Student: The target is a DUF86 domain-containing protein from Caldicellulosiruptor: MNEKYLEIVQKINELTSTMSEAFDHIMNVQIPQLRFEDSFYLLNDIIEAFFSISSALRVVQDEFDIESLQNTGNEFQERLSELLQMYKQPEAEKLLAKYQNEIMPVYEKWQRHLLSTINRYQA

The starting antibody Fv is: VH: QVQLVQSGAEVKKPGESVKVSCKASGYTFTRGNMHWVRQAPGQGLEWMGWINALIEVTQYNEKFKGRVTITADKSTSTAYMELSSLRSEDTAVYYCARSRKERTYWGQGTTVTVSS VL: DIQMTQSPSSLSASVGDRVTITCKASQNRYSHVAWYQQKPGKAPKLLISSAYNLASGVPSRFSGSGSGTDFTLTISSLQPEDFATYFCQQYGISLQTFGQGTKVEIK

Predicted complex (target, then binder):
């Protein structure tokens, strides 16, 4: 197994763990405390992490089937765009519902596809 | 290094439009939000809006309501700000700026002069 | 709209002086305030973010404090390169506003 491939897989695992922690913090701490600006900036970090993973996958795309992953990634990106629009007039109940009912299901679907794709080359 | 390079100075008449470009160099294009800020001669700084260039969501200062349009082209790593229906009070230096964590990068500024 | 009112609008000081600039927000901004330095003909340079966080490469003689509506930039010992105009900024999602600026001049 290529050492560069292993470094990229490790980076992706670290980024997704950080993204999951960030979503949890937004939903359980920041939004309930009406800390909308803080959650907006943490959401931007999540978006950056998502596109960093997408870029890393292109480096190793010969090693992975990324077509179906692009479909779930596009769905996740669409939900993130809708969420950013909601931050123009943030309301705690509407934001929490958007995160819990629409963002997290799509994120978790994308994350599961991603991890299953990259982890089949470990071991 | 991230570097923001803006288009050159413009001279316009009232009623015209101006479109200023801001090209990012380096591999880290569009991390964070891209902002546009202007400064009239001898005046303070005035925020015009931001774009998240990765997913192309924008926010504008209501003062410019309908006159400002901010766009981005990921393929050329370039952001744009267009200001329509120009007035003499729009004479200013226009800056693009990218803010991320503890770092802010500013373009060199673009002088726009609106004279009748 | 959220107003940011700086004071003083200008001041004269000598090298080595302690300089204090204040900024008042018309609404609670928590700690979402930044401070910038601008020299003539140049773009602004970030000094402080989140009211207290020193930006990378900024000398430790610069410090920020405050939360809510009252914010302060302090230069503990003014240096020749510190003669410039200083701006505070509140950075909200839907609106960002700058103070009018404080010009620091050599006495």
């Amino acid at each position: 197994m290529n050492e560069k491939y292993l470094e990229i897989v490790q980076k992706i695992n670290e980024l997704t763990s950080t993204m999951s922690e960030a979503f949890d913090h937004i939903m359980n701490v920041q939004i309930p405390q009406l800390r909308f600006e803080d959650s907006f900036y943490l959401l931007n970090d999540i978006i950056e992490a998502f596109f960093s993973i997408s870029s890393a996958l292109r480096v190793v795309q010969d090693e992975f089937d990324i077509e179906s992953l692009q479909n779930t990634g596009n769905e996740f990106q669409e939900r993130l765009s809708e969420l950013l629009q909601m931050y123009k007039q943030p309301e705690a109940e509407k934001l929490l519902a958007k995160y819990q009912n629409e963002i997290m299901p799509v994120y978790e679907k994308w994350q599961r596809h991603l991890l299953s794709t990259i982890n089949r080359y470990q071991a | 290094q991230v570097q923001l390079v803006q288009s050159g100075a413009e001279v316009k008449k009232p009623g015209e439009s101006v479109k200023v470009s801001c090209k990012a160099s380096g591999y880290t294009f569009t991390r964070g939000n891209m902002h546009w800020v202007r400064q009239a001669p001898g005046q303070g700084l005035e925020w015009m809006g931001w774009i998240n260039a990765l997913i192309e969501v924008t926010q504008y200062n209501e003062k410019f309501k309908g006159r400002v349009t901010i766009t981005a082209d990921k393929s050329t790593s370039t952001a744009y700000m267009e200001l329509s229906s120009l007035r003499s009070e729009d004479t200013a230096v226009y800056y693009c700026a990218r803010s991320r964590k503890e770092r802010t990068y500013w373009g060199q500024g673009t002088t726009v002069t609106v004279s009748s | 709209d959220i107003q940011m009112t700086q004071s003083p609008s200008s001041l004269s000081a000598s090298v080595g002086d302690r300089v204090t600039i204040t900024c008042k927000a018309s609404q609670n901004r928590y700690s979402h305030v930044a401070w910038y330095q601008q020299k003539p003909g140049k773009a602004p340079k970030l000094l402080i973010s989140s009211a207290y966080n020193l930006a990378s490469g900024v000398p430790s003689r610069f410090s920020g404090s405050g939360s809510g509506t009252d914010f302060t930039l302090t230069i503990s010992s003014l240096q020749p390169e510190d003669f410039a105009t200083y701006f505070c900024q509140q950075y909200g999602i839907s609106l960002q506003t700058f103070g009018q600026g404080t010009k620091v001049e050599i006495k």

Where do they meet?

Tutor: All structures and binding effects here come from computation, not measurement. Numbering is sequential along each chain, and residues without a VH or VL label are the target's. The site is mostly helical. VH CDR-H2 covers hydrophobic F40, I47, F51 and L84 and reaches K88. VL sits by E37, D38 and Y41, while VH R100 pairs with E48. This design is our first reference.

Student: How does a candidate with VH K to D at position 101 and VL G to L at position 92 bind?

Tutor: It is predicted to bind far more weakly than the reference, with no reliable pose. VH K101 in CDR-H3 lies near D45, which may repel aspartate. VL G92 in CDR-L3 grazes E37 and Y41, where leucine may not fit.

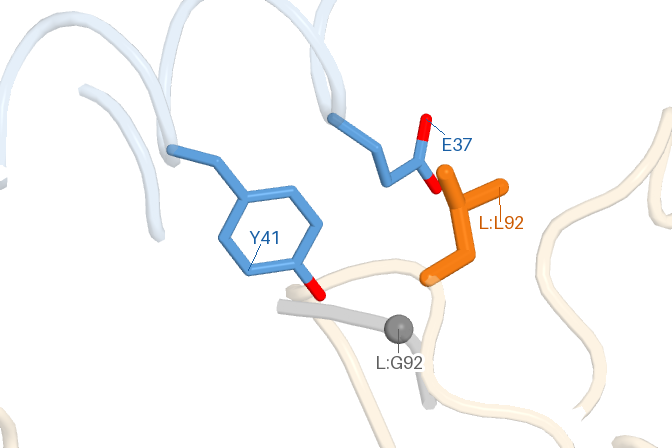
VL G to L at position 92 near E37 and Y41, overlaid on the earlier pose, with the old side chain gray, the new orange and target residues blue. In every panel, a dashed line is a polar contact in that particular model; the description keeps to bonds found in a majority of the models.

Student: How do VL Y to K at position 91 and VL S to K at position 94 affect the bound state?

Tutor: It is greatly stabilised in the model, and this candidate becomes the reference. These CDR-L3 lysines make only faint contact, giving up hydrogen bonds to Y41 and the K88 backbone. Meanwhile VH L54 gains E48 and VL I93 gains F36. Positive charge may suit the acidic patch around E37, but the contacts do not clearly explain the gain.

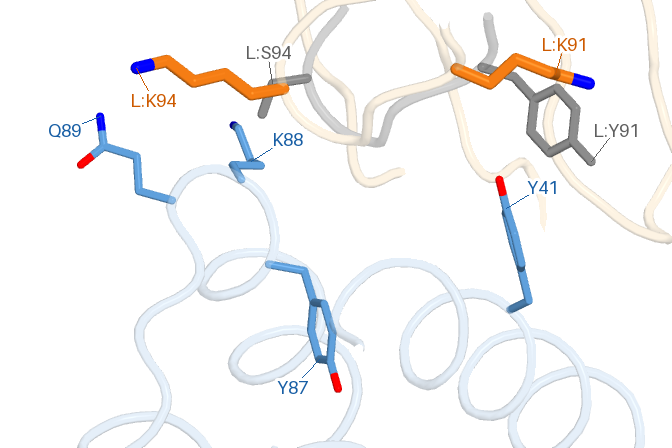
VL Y to K at position 91 and S to K at position 94, with Y41, Y87, K88 and Q89.

Student: How does VH R to P at position 31 with VH R to N at position 100 stack up?

Tutor: Ahead in predicted binding, so both edits join the reference. In CDR-H1, VH P31 only brushes E48, where arginine packs. VH N100 surrenders salt bridges to D45 and E48, but neighbouring VH K101 forms one with D38. That may compensate, though neither edit is tested alone.

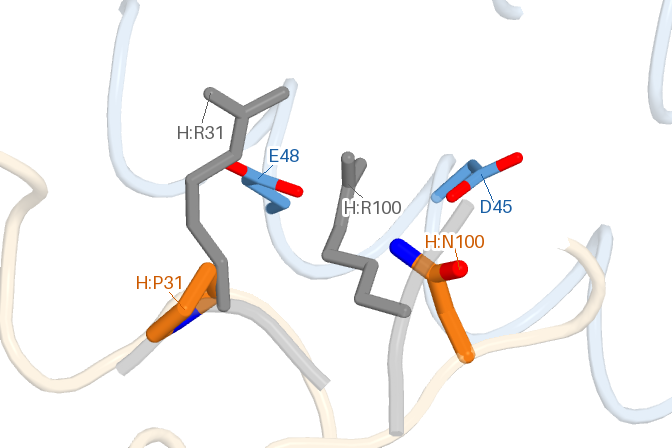
VH R to P at position 31 and R to N at position 100, with D45 and E48.

Student: Would VH P to T at position 31 with VL I to V at position 93 keep, gain or lose binding?

Tutor: It is expected to lose heavily, and no dependable pose emerges. VH P31 has little contact, whereas VL I93 rests against E37, F40 and Y87. Shorter valine may underfill that spot, or removing proline may loosen CDR-H1.

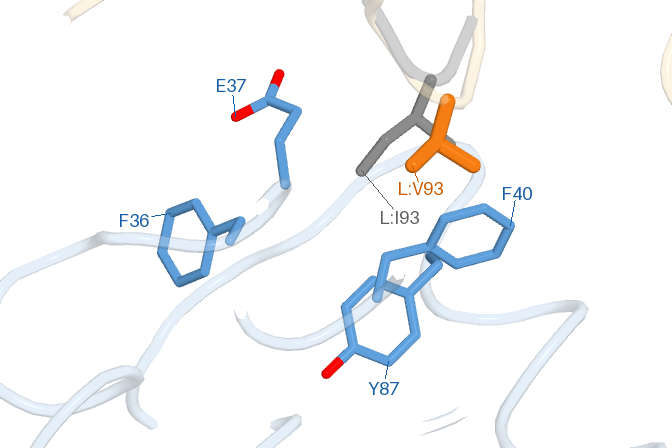
VL I to V at position 93, with F36, E37, F40 and Y87.

Student: How does binding compare with VH N to D at position 33 and VH L to D at position 54?

Tutor: It is computed to be much weaker, with the pose uncertain. VH N33 skims F40 and N44, and VH L54 lies against I47, E48 and F51. Adding negative charges near hydrophobic side chains and a glutamate is probably costly.

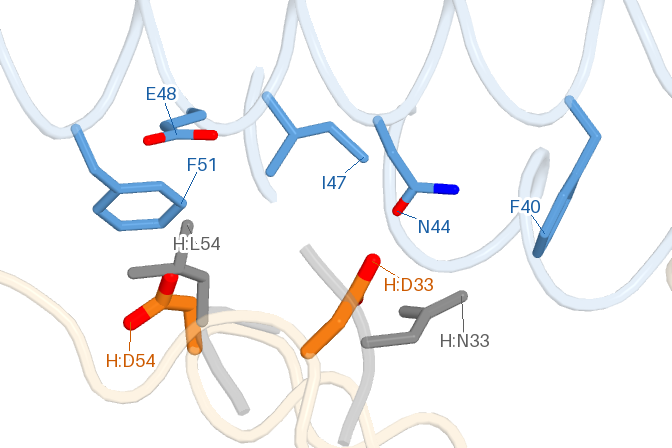
VH N to D at position 33 and L to D at position 54, with F40, N44, I47, E48 and F51.

Student: What happens to the bound state with VL H to Y at position 32 and VL K to I at position 91?

Tutor: It is destabilised in the prediction. In CDR-L1, tyrosine keeps histidine's contact with E37 and adds a hydrogen bond to D38. However, VL K91 makes a backbone hydrogen bond to Y41 in the current reference, and isoleucine loses it. The salt bridge from VH K101 to D38 also goes, so the losses may outweigh the addition.

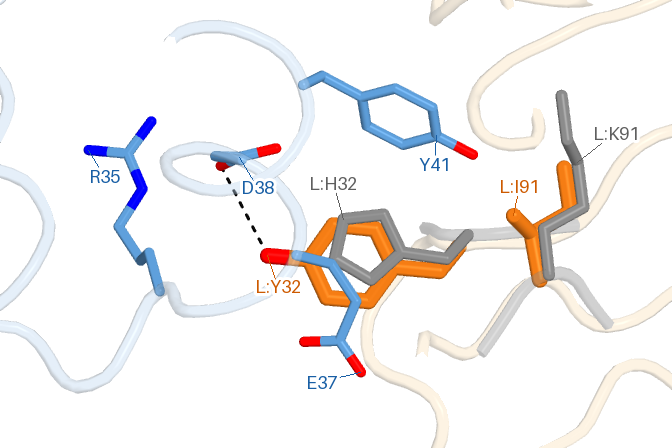
VL H to Y at position 32 and K to I at position 91, with R35, E37, D38 and Y41.

Student: Where does VH L to F at position 54 with VL H to S at position 32 stand?

Tutor: Far behind the reference in modelled binding. Serine still touches E37, but phenylalanine keeps only F51 of leucine's partners, perhaps because a flat ring fits poorly. VL Q96 gains a hydrogen bond to Y41, while VH K101 loses both Y41 and D38.

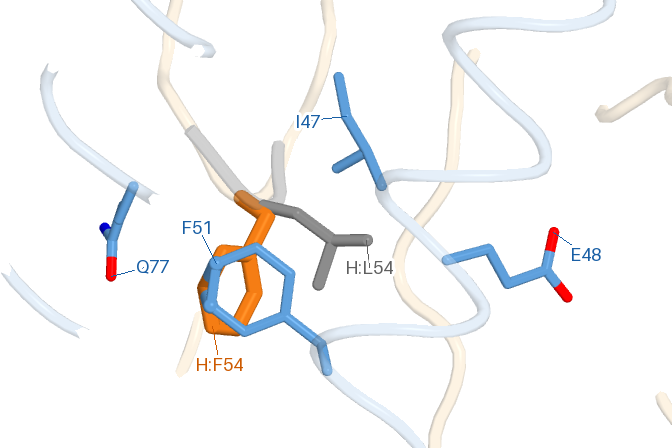
VH L to F at position 54, with I47, E48, F51 and Q77.

Student: What is expected from VH L to D at position 54 with VL K to L at position 94?

Tutor: A large predicted loss of binding. VL L94 packs against K88, which lysine only grazes. But VH D54 drops I47 and E48, and VH K101 again leaves D38 and Y41. Aspartate seems a poor substitute for a hydrophobic side chain here.

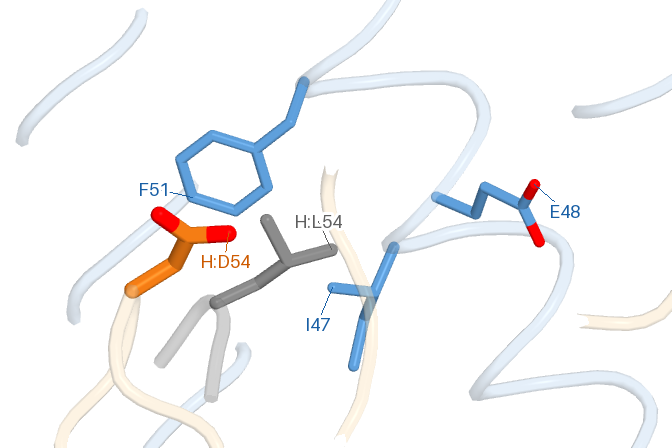
VH L to D at position 54, with I47, E48 and F51.

Student: How tightly does VH L to F at position 54 with VL G to P at position 92 bind?

Tutor: Far more weakly than the reference, by prediction, and no trustworthy pose is available. The ring may disturb the fit against I47, E48 and F51. Proline may also restrict a backbone that needs glycine's freedom beside E37.

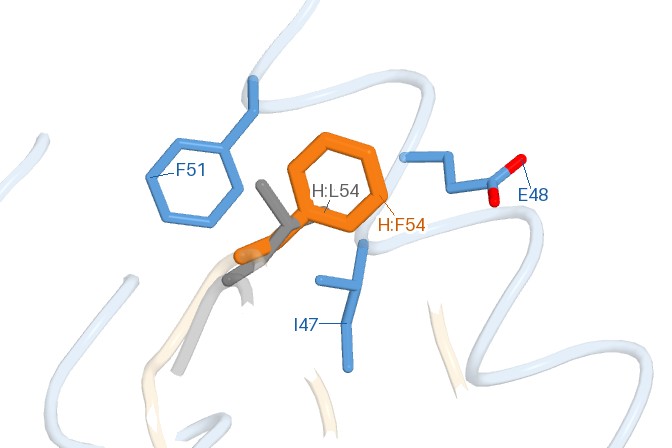
VH L to F at position 54, with I47, E48 and F51.

Student: How is the bound state affected by VH L to V at position 54 and VH K to T at position 101?

Tutor: The model has it destabilised, though less severely than with the previous candidate. Valine retains I47 and F51 and adds a backbone hydrogen bond to Q77, while VH T30 picks up E48. Threonine loses the D38 salt bridge and scarcely reaches Y41. Staying aliphatic at VH 54 may limit the damage.

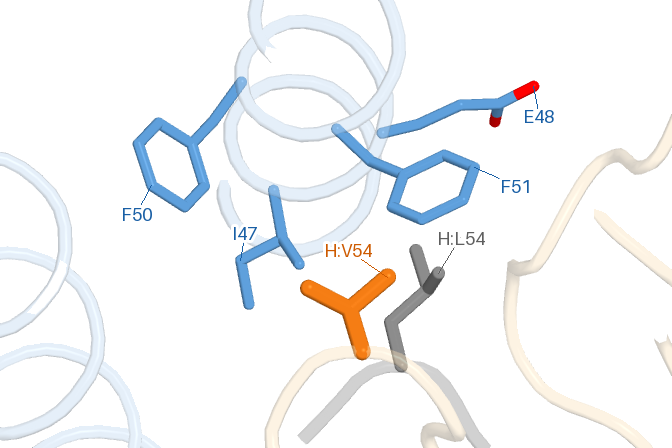
VH L to V at position 54, with I47, E48, F50 and F51.

Student: How does VH N to S at position 33 with VH L to Y at position 54 rank?

Tutor: Well behind in computed binding. Serine, like asparagine, makes only slight contact. Tyrosine holds F51 alone, VH I55 loses I47, and VH K101 loses D38 and Y41. New VL H32 contacts with those same residues apparently cannot compensate.

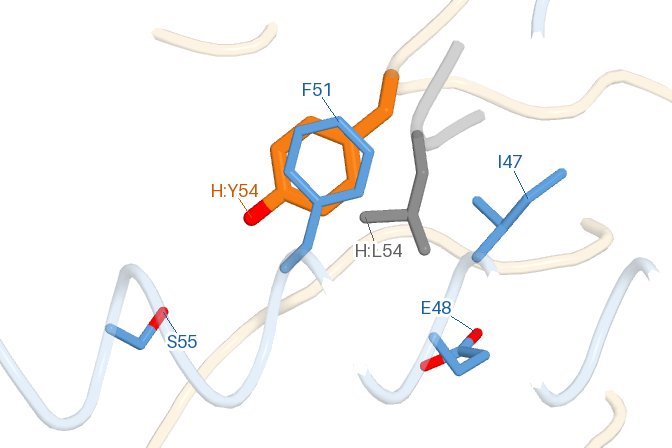
VH L to Y at position 54, with I47, E48, F51 and S55.

Student: Does VH W to F at position 50 with VL K to L at position 91 keep, gain or lose binding?

Tutor: It is predicted to lose a great deal, with no convincing pose. VH W50 leans on F40, which a smaller ring may cover less well. Leucine also removes a positive charge near the acidic patch, so either edit could be responsible.

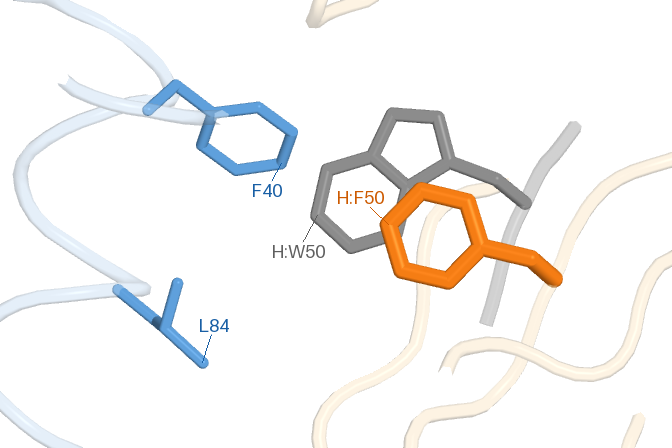
VH W to F at position 50, with F40 and L84.

Student: How does the candidate with VH K to S at position 101 and VL I to L at position 93 bind?

Tutor: It is modelled as binding far more weakly. Leucine keeps E37, F40 and Y87 and adds F36. Serine keeps Y41 but trades the D38 salt bridge for a hydrogen bond to D45. The missing charge may matter, though these contacts hardly explain so large a drop.

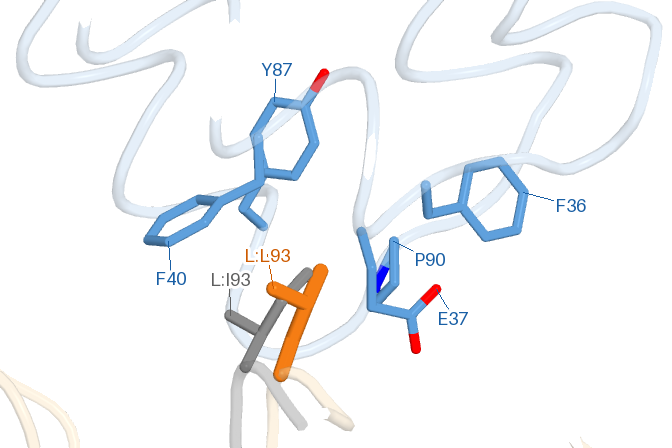
VL I to L at position 93, with F36, E37, F40, Y87 and P90.

Student: What do VH T to L at position 30 and VH L to F at position 54 do to the bound state?

Tutor: They are predicted to destabilise it greatly. Neither residue at VH 30 makes lasting contact. Phenylalanine keeps F51 and gains a backbone hydrogen bond to Q77, but loses I47 and E48. VH N52 lets go of N44 and L84, and VH K101 of D38, suggesting that the disturbance spreads.

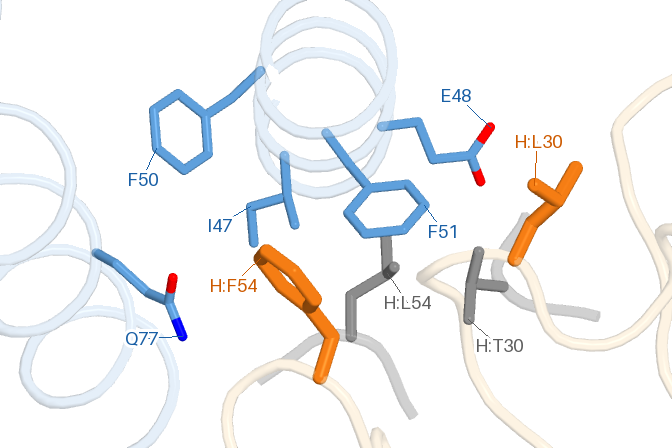
VH T to L at position 30 and L to F at position 54, with I47, E48, F50, F51 and Q77.

Student: Which design is best overall?

Tutor: The one carrying VH P31, VH N100, VL K91 and VL K94. It has a confident modelled interface and far better predicted binding than the start: VH: QVQLVQSGAEVKKPGESVKVSCKASGYTFTPGNMHWVRQAPGQGLEWMGWINALIEVTQYNEKFKGRVTITADKSTSTAYMELSSLRSEDTAVYYCARSNKERTYWGQGTTVTVSS VL: DIQMTQSPSSLSASVGDRVTITCKASQNRYSHVAWYQQKPGKAPKLLISSAYNLASGVPSRFSGSGSGTDFTLTISSLQPEDFATYFCQQKGIKLQTFGQGTKVEIK

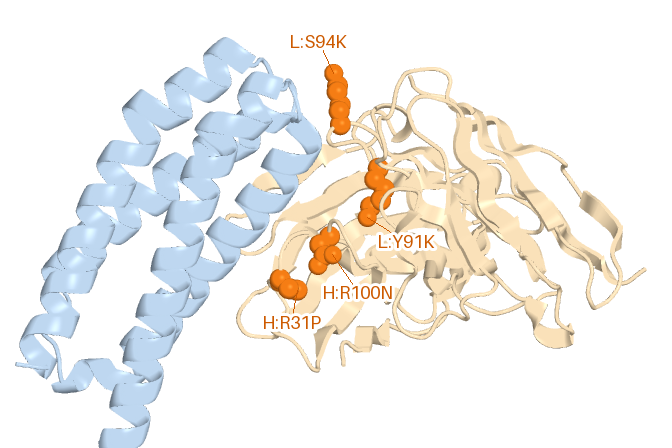
The final complex, with the target pale blue, the binder pale orange and side chains that differ from the start as orange spheres.

Student: What does this target want from a binder?

Tutor: The predictions favor a hydrophobic core: VH W50 on F40, aliphatic VH L54, I55 and V57 across I47, F51 and L84, and VL I93 against F40 and Y87. They favor positive charges at the acidic patch, with VH K101 on D38 and VL R29 on E37. Hydrogen bonds complete the interface, from VH N52 to N44 and from the backbones of VH T58 and VL K91 to K88 and Y41.

They argue against aromatic or acidic residues at VH 54, and against replacing VH K101, VL K91 or VL G92. Since every edit comes paired with another, these individual preferences remain inferences.